Designing a minibinder against the heme utilization protein HuvX

HuvX is a bacterial protein involved in heme utilization. The site considered here spans part of a beta sheet and the loops and helical residues around it, and it mixes hydrophobic side chains with charged ones.

The target sequence is: MFKNSVTPDIKARIIDMIDENPSTMPSQMAAQLHISEAAVVSALPDPMGTFVDASHFDTVWEAMTGWEKITFLRQSPTSVIEVKGKLPRGTHGHGYFNLMDKNNPLGGHLKVDKLGAICFLEKPFFGLESLSVQFYDTHGDHMFAVYAGREKRTLIPSVKAGFHALRNQLTNQE

The starting binder, 66 residues long, is: METNEDALYYLIFIFRIYFGDTDTDEEFLEELEELLEEQKKSGKLSKKDIKLLEEAIEAFRKNFIQ

Predicted complex (target, then binder):
Amino acid sequence: MFKNSVTPDIKARIIDMIDENPSTMPSQMAAQLHISEAAVVSALPDPMGTFVDASHFDTVWEAMTGWEKITFLRQSPTSVIEVKGKLPRGTHGHGYFNLMDKNNPLGGHLKVDKLGAICFLEKPFFGLESLSVQFYDTHGDHMFAVYAGREKRTLIPSVKAGFHALRNQLTNQE
Amino acid sequence: METNEDALYYLIFIFRIYFGDTDTDEEFLEELEELLEEQKKSGKLSKKDIKLLEEAIEAFRKNFIQ
Repeated sequence: MFKNSVTPDIKARIIDMIDENPSTMPSQMAAQLHISEAAVVSALPDPMGTFVDASHFDTVWEAMTGWEKITFLRQSPTSVIEVKGKLPRGTHGHGYFNLMDKNNPLGGHLKVDKLGAICFLEKPFFGLESLSVQFYDTHGDHMFAVYAGREKRTLIPSVKAGFHALRNQLTNQE
Repeated sequence: METNEDALYYLIFIFRIYFGDTDTDEEFLEELEELLEEQKKSGKLSKKDIKLLEEAIEAFRKNFIQ
């Protein structure tokens, strides 16, 4: 789906944007280039993005519920919503993954039957190391993300270790 | 069309993702200022990125710290 929209010209423009401004967000590049955010991320310099198949959703989500602290991000053209804390467990039903843990402030319904790709993203922001798991729909458009949690500016070491362990586990499986 | 001021505010909101909880807006500002100083010392950010970070800090100070 998204790899068809990354022509050699588009890839060159993405590289130029990063060289000019390393902190440019994938969403900004996607809007400017009129391609999906997943397509932008797929064209980033190695080893920033590592894609795994959407069928790994349950394994990925369960692993992340064990991380000490995360930031859940939902972004649209008209809102940015973030929830910091533990990632809640969920249950599948009616094409949604349902977040209904009474002890967790993050509640909702994620339409995971439309999930198309998962990416482990390591892209610094103004010199800050940033580790996140990005979720893209079947069109490559952003659904939501889970960022590794921090104490002030510093990534929590156990969460950083968990991020890398999960990514390595899934990339060794093929 | 969006103004430069709107873009700076949005950048500040994204920084909230990259910082742990702070008790006050003054603490958040301190974290931004420390980041700026670290990046100036490291020399890893471009002059354009340094200027943008400086502008975001000033916009935050002006509009959220009274």

The binder's first helix lies across the target's Met25, Leu73, Phe125 and Tyr147. Its second helix presents glutamates to the target's Arg153, and its third meets Phe126 and Glu20. Each trial makes one or more swaps in the best design so far, called the parent. Every structure and outcome reflects how a computer model sees the interface, and none comes from an experiment.

The first trial puts tryptophan in place of both Glu34 and Glu38 in the binder's second helix, and phenylalanine in place of Leu53 in the third. The design is predicted to bind far worse and is discarded. In the parent, the glutamates form salt bridges with the target's Arg153, and Leu53 rests against Phe126. The variant has no reliably modelled position on the target, so its contacts cannot be read. Lost charge pairing and added bulk are both plausible causes.

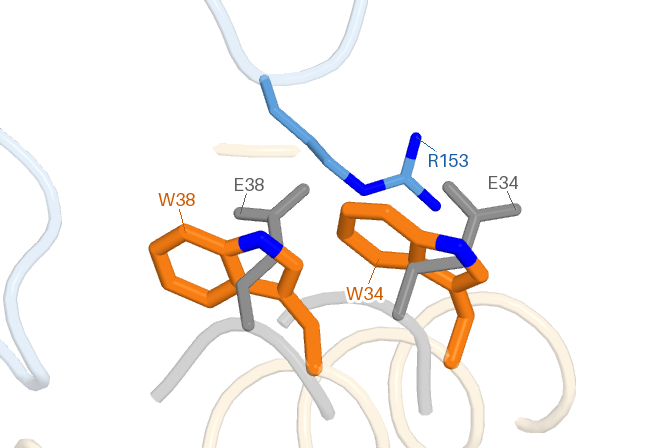
Tryptophan in place of Glu34 and Glu38 near Arg153, with old side chains gray, new ones orange and target residues blue. Only one of the repeated predictions is pictured each time, with dashes for its possible hydrogen bonds; only those that persist from model to model count as bonds in the text.

The next trial puts serine in place of Glu31, also in the second helix. Predicted binding is about the same, and the parent stays. Glu31 touches the target's Lys152 and pairs with Arg153, whereas serine hydrogen-bonds to Arg153 through its backbone. This particular salt bridge appears dispensable, perhaps because Glu34 and Glu38 serve the same arginine.

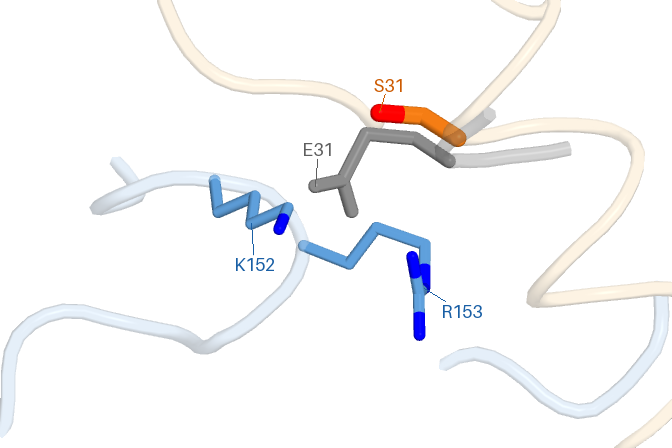
Serine in place of Glu31, with the target's Lys152 and Arg153.

The third trial puts arginine in place of Ile17 in the first helix, leucine in place of Phe19 in the following loop, and arginine in place of Lys48 in the third helix. Together they are predicted to be harmless but no help, and none is kept. Arg17 retains the contacts with the target's Leu73 and Tyr147 and adds a salt bridge to Glu82. Leu19 loses touch with Leu128, and Arg48 trades a salt bridge with Glu20 for a hydrogen bond to its backbone. Gains and losses may cancel.

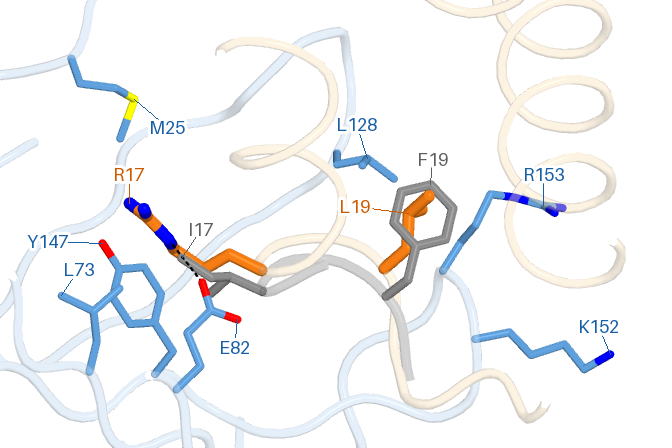
Arginine in place of Ile17 and leucine in place of Phe19, with target residues including Leu73, Glu82, Leu128, Tyr147 and Arg153.

Methionine in place of Ile14, in the first helix, is predicted to leave binding essentially unchanged and is not retained. Isoleucine touches the target's Met25 and Phe125, while methionine here reaches only Met25. Either hydrophobic side chain seems to serve.

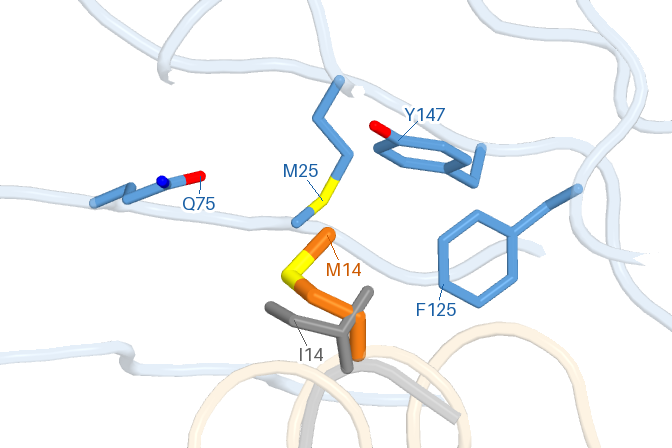
Methionine in place of Ile14, with the target's Met25, Gln75, Phe125 and Tyr147.

The fifth trial puts glutamate in place of Asp49 in the third helix. This swap is predicted to improve binding, and the design becomes the parent. Aspartate contacts only the target's Phe126. Glutamate keeps that contact, extends to Pro22 and Ser23, and hydrogen-bonds to both the backbone and the side chain of Ser23. Since the charge is the same, the benefit probably comes from the extra methylene group, which brings the carboxylate within easier reach of this loop.

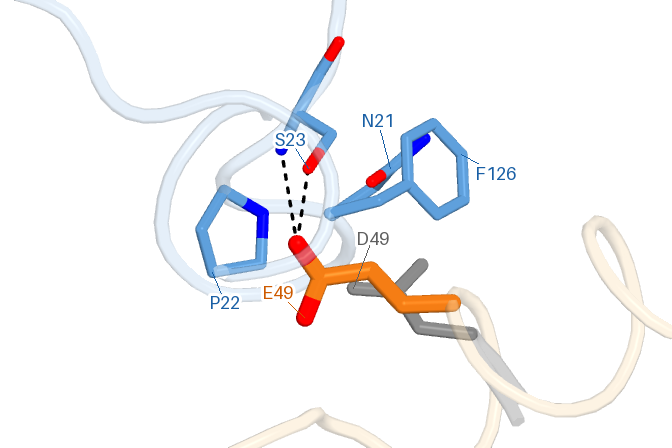
Glutamate in place of Asp49, with the target's Asn21, Pro22, Ser23 and Phe126.

With asparagine in place of Glu31, the binder is predicted to bind better, and this swap is carried forward. The salt bridge to the target's Arg153 gives way to hydrogen bonds from both the backbone and the side chain of Asn31, which also lies against Lys152 and Arg153. Serine, tried on an earlier parent, offered only the backbone bond. The comparison suggests that the amide's fit matters more than simply removing the charge.

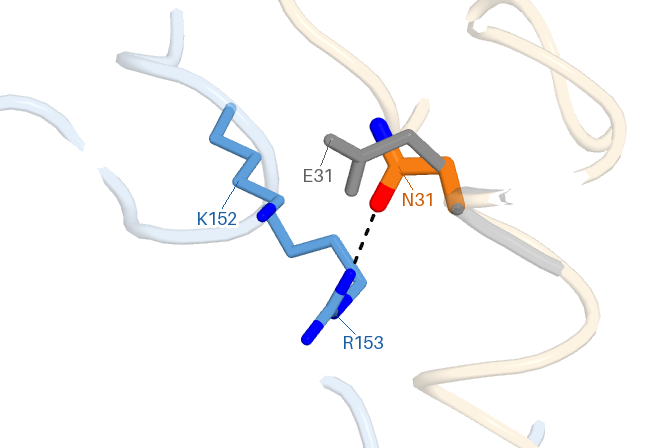
Asparagine in place of Glu31, with the target's Lys152 and Arg153.

The seventh trial puts glutamate in place of Tyr10 in the first helix, proline in place of Gly20 in the following loop, and valine in place of Ile57 in the third helix. The combination is predicted to be helpful, and all three swaps enter the parent. Glu10 stays against the target's Met25 but gives up the tyrosine's contact with Val80 and hydrogen bond to Gln75. Pro20 rests on Lys152 in place of a backbone hydrogen bond, and position 57 has no lasting target contact in either form. These contacts do not explain the gain. Proline may stiffen the loop, but no single swap can be credited.

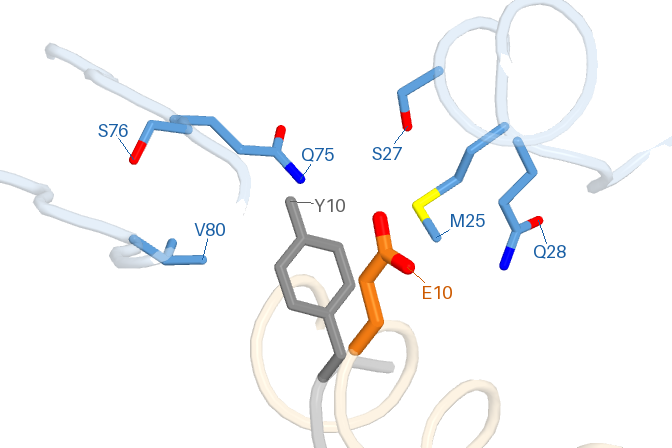
Glutamate in place of Tyr10, with target residues including Met25, Gln28, Gln75 and Val80.

Tryptophan in place of Ile17, together with tyrosine in place of Glu49, is predicted to impair binding severely. The parent is unchanged. Isoleucine sits against the target's Thr71, Leu73 and Tyr147, but tryptophan keeps only Leu73 and touches Val80 instead. Tyr49 still meets Pro22 and Phe126 but loses the hydrogen bonds to Ser23. Either large ring could be a poor fit.

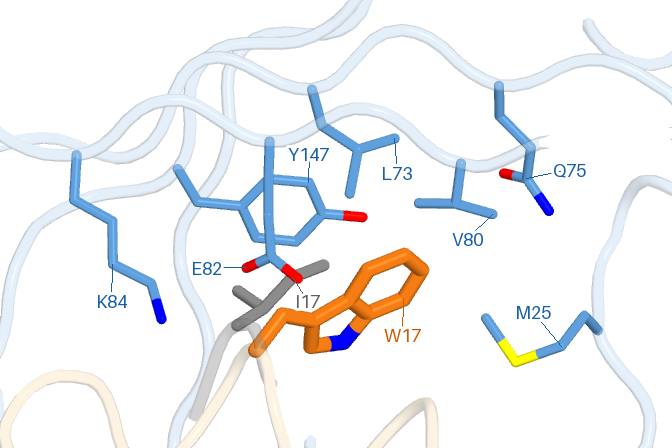
Tryptophan in place of Ile17, with target residues including Leu73, Val80 and Tyr147.

The ninth trial puts valine in place of Phe15 in the first helix and aspartate in place of Glu49. It is predicted to bind much worse and is set aside. Phe15 contacts the target's Phe125 and Phe126, while the smaller valine reaches only Phe125. Asp49 merely grazes its neighbors on the target and no longer bonds to Ser23. Both swaps loosen the hold around Phe126, which probably accounts for the loss.

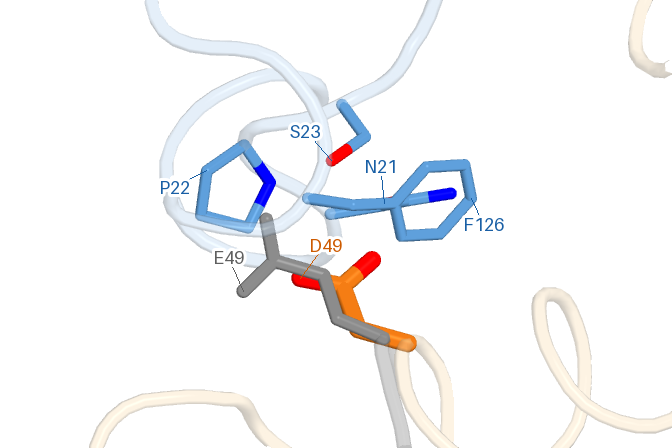
Aspartate in place of Glu49, with the target's Asn21, Pro22, Ser23 and Phe126.

The tenth trial puts valine in place of Ala7 in the first helix, leucine in place of Ile17, and aspartate in place of Glu49. These swaps are predicted to be very harmful and are dropped. Position 7 only brushes the target's Gln28 before and after, and Leu17 exchanges Leu73 for Glu82. This time Asp49 does bond to Ser23, although it misses Pro22. Elsewhere, the binder's Asn31 and Glu34 lose their bonds to Arg153. One possibility is that the shorter acid reaches Ser23 only if the binder shifts, but the swaps cannot be separated.

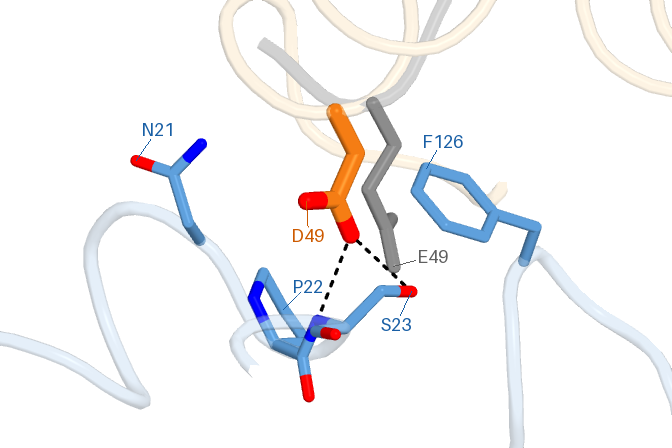
Aspartate in place of Glu49, shown beside the target's Asn21, Pro22, Ser23 and Phe126.

Valine in place of Lys48 is predicted to make little difference, so lysine stays. Both side chains touch the target's Asn21. The lysine's original salt bridge with Glu20 is already absent in this parent, which may be why its charge is not missed.

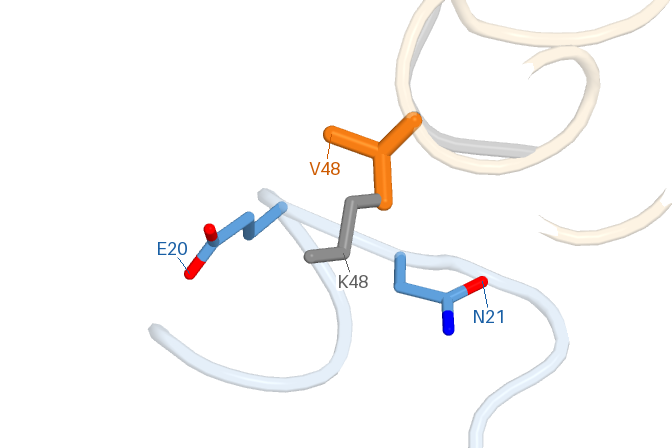
Valine in place of Lys48, with the target's Glu20 and Asn21.

The twelfth trial puts tryptophan in place of Pro20. It is predicted to bind about as well as the parent and is not adopted. Proline touches only the target's Lys152, whereas tryptophan also spreads over Lys69, Ile70, Lys84, Gly149 and Arg150 and restores the backbone hydrogen bond to Lys152. A wider footprint need not help, perhaps because this patch is largely polar and rewards an aromatic ring poorly.

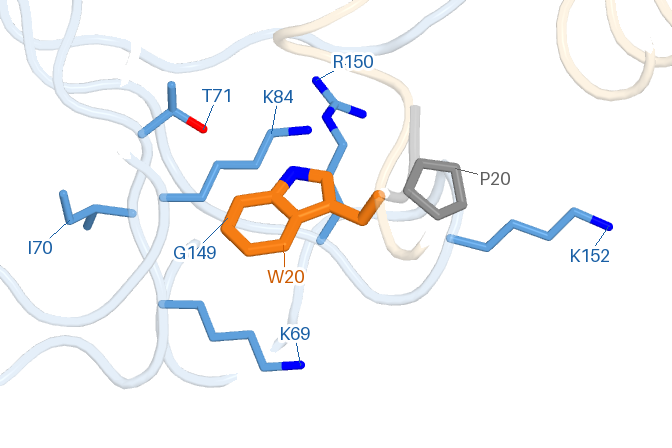
Tryptophan in place of Pro20, with target residues including Lys69, Lys84, Arg150 and Lys152.

Lysine in place of Ile17, combined with arginine in place of Lys48, is predicted to bind far worse, and neither swap survives. Lys17 keeps the target's Leu73 and Tyr147 but loses Thr71, while Arg48 leaves Asn21 and scarcely meets Glu20. Position 48 has tolerated change before, so suspicion falls on Lys17. Unlike the earlier Arg17, it makes no salt bridge with Glu82, and may leave an unpaired charge against a hydrophobic surface.

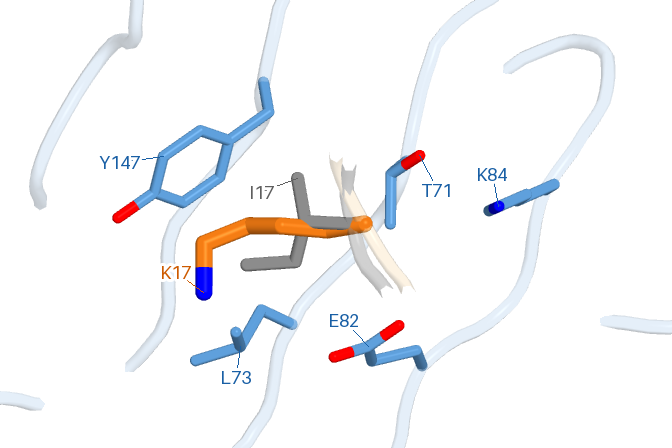
Lysine in place of Ile17, with the target's Thr71, Leu73, Glu82, Lys84 and Tyr147.

The fourteenth trial puts aspartate in place of Glu34. The swap is predicted to be neutral and is not kept. The shorter acid loses the salt bridge and only just reaches the target's Arg153. The binder's Asn31 and Glu38 may suffice there, and a new hydrogen bond from its Glu10 to the target's Gln28 may compensate.

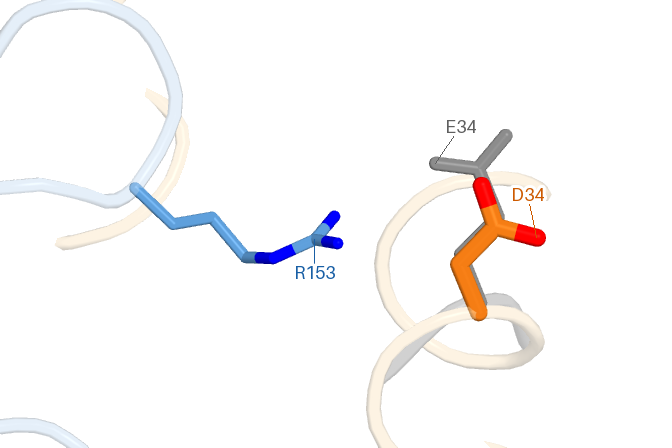
Aspartate in place of Glu34, with the target's Arg153.

The fifteenth trial puts methionine in place of Ile14 and glycine in place of Arg16, both in the first helix. The pair is predicted to improve binding and passes into the parent. Met14 contacts the target's Met25 and Phe125, as isoleucine does. Gly16 keeps the backbone hydrogen bond to Lys84 but gives up a salt bridge with Glu82, and the Glu10 bond to Gln28 appears again. Methionine alone was neutral on an earlier parent, which points tentatively to glycine or to the combination. Removing a long cation near the target's Lys84 might help, though the contacts leave the cause open.

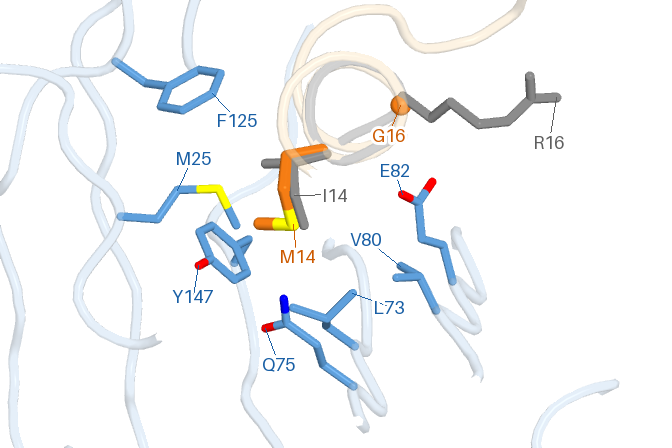
Methionine in place of Ile14 and glycine in place of Arg16, with target residues including Met25, Glu82 and Phe125.

Glutamine in place of Leu53 is predicted to impair binding greatly, and leucine is retained. Both touch the target's Phe126, but glutamine sets a polar amide against the ring. The binder's Leu45 also loses Phe126, and its Pro20 and Lys48 lose their contacts with Lys152 and Asn21. Leu53 probably holds together a hydrophobic cradle for Phe126, and may support the binder's own fold as well.

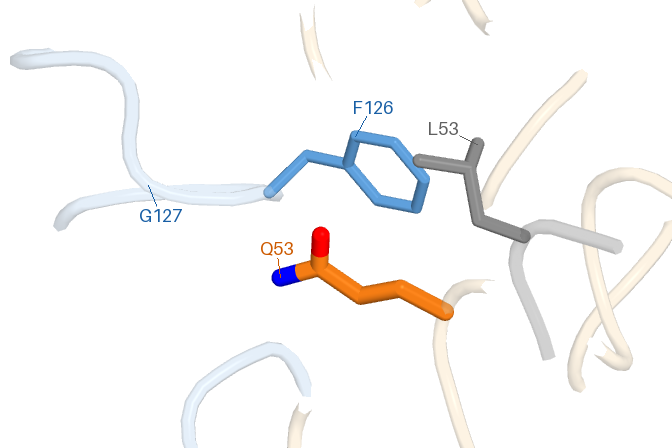
Glutamine in place of Leu53, with the target's Phe126 and Gly127.

The seventeenth trial puts threonine in place of Ser46, in the loop before the third helix. No real change in binding is predicted, and serine stays. Both residues hydrogen-bond to the backbone of the target's Glu20. Threonine adds a contact with Pro22, apparently too minor to matter.

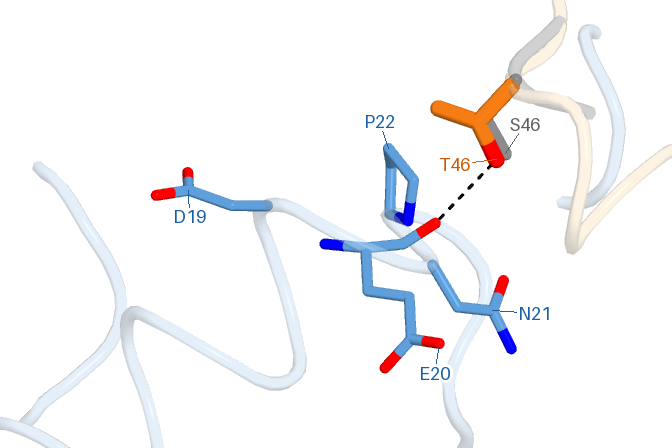
Threonine in place of Ser46, with the target's Asp19, Glu20, Asn21 and Pro22.

Valine in place of Lys48, now tried on the current parent, is predicted to be harmless without helping, and is not adopted. The contact with the target's Asn21 again persists, suggesting that this position asks little of its side chain.

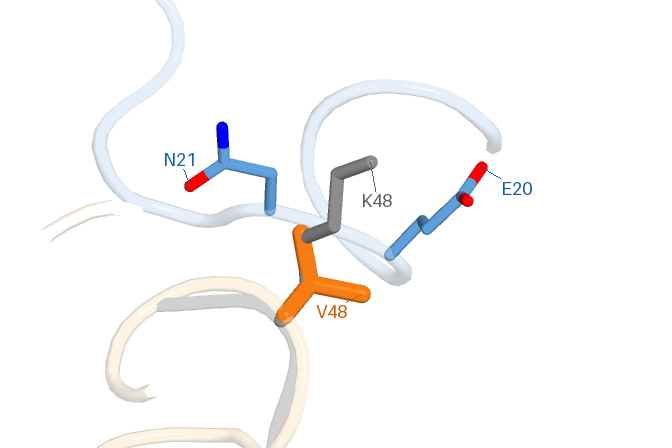
Valine in place of Lys48, shown beside the target's Glu20 and Asn21.

The best design overall is the one from the fifteenth trial. It differs from the start by Glu10, Met14, Gly16, Pro20, Asn31, Glu49 and Val57. It is predicted to bind far better than the starting binder, and its interface is modelled with confidence.

Its sequence is: METNEDALYELIFMFGIYFPDTDTDEEFLENLEELLEEQKKSGKLSKKEIKLLEEAVEAFRKNFIQ

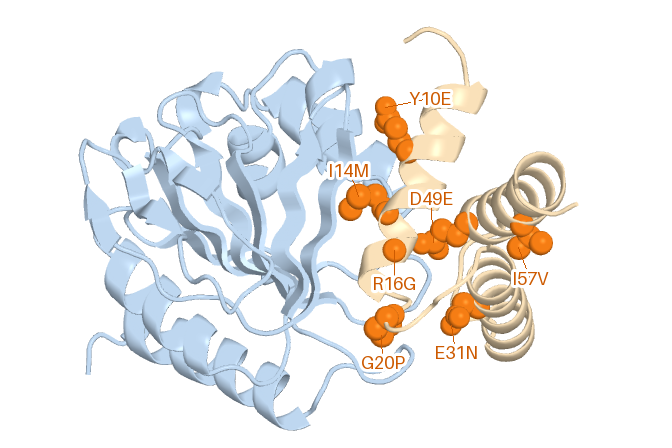
The whole final complex, with the target pale blue, the binder pale orange and side chains that differ from the start as orange spheres.

The predictions favor a binder that surrounds the target's Phe125 and Phe126 with hydrophobic side chains. Binder residues Leu11, Met14, Phe15, Tyr18, Leu45, Leu52 and Leu53 do this, and a polar amide at 53 is to be avoided. At binder position 49 they favor glutamate, long enough to bond with the target's Ser23 while touching Pro22 and Phe126. At 17, isoleucine suits the target's Leu73 and Tyr147. Designs with tryptophan, leucine or lysine there fare badly in prediction, though always alongside other swaps.

Around the target's Arg153, the predictions favor asparagine at binder position 31 with acids nearby at 34 and 38, and give no support to replacing both acids with bulky rings. Glu10, Gly16 and Pro20 are favored only as parts of combinations, and positions 20, 46 and 48 tolerate the single swaps tried. Overall, the modelled interface rewards well-fitted hydrophobic contacts and well-placed hydrogen bonds more consistently than extra bulk or salt bridges.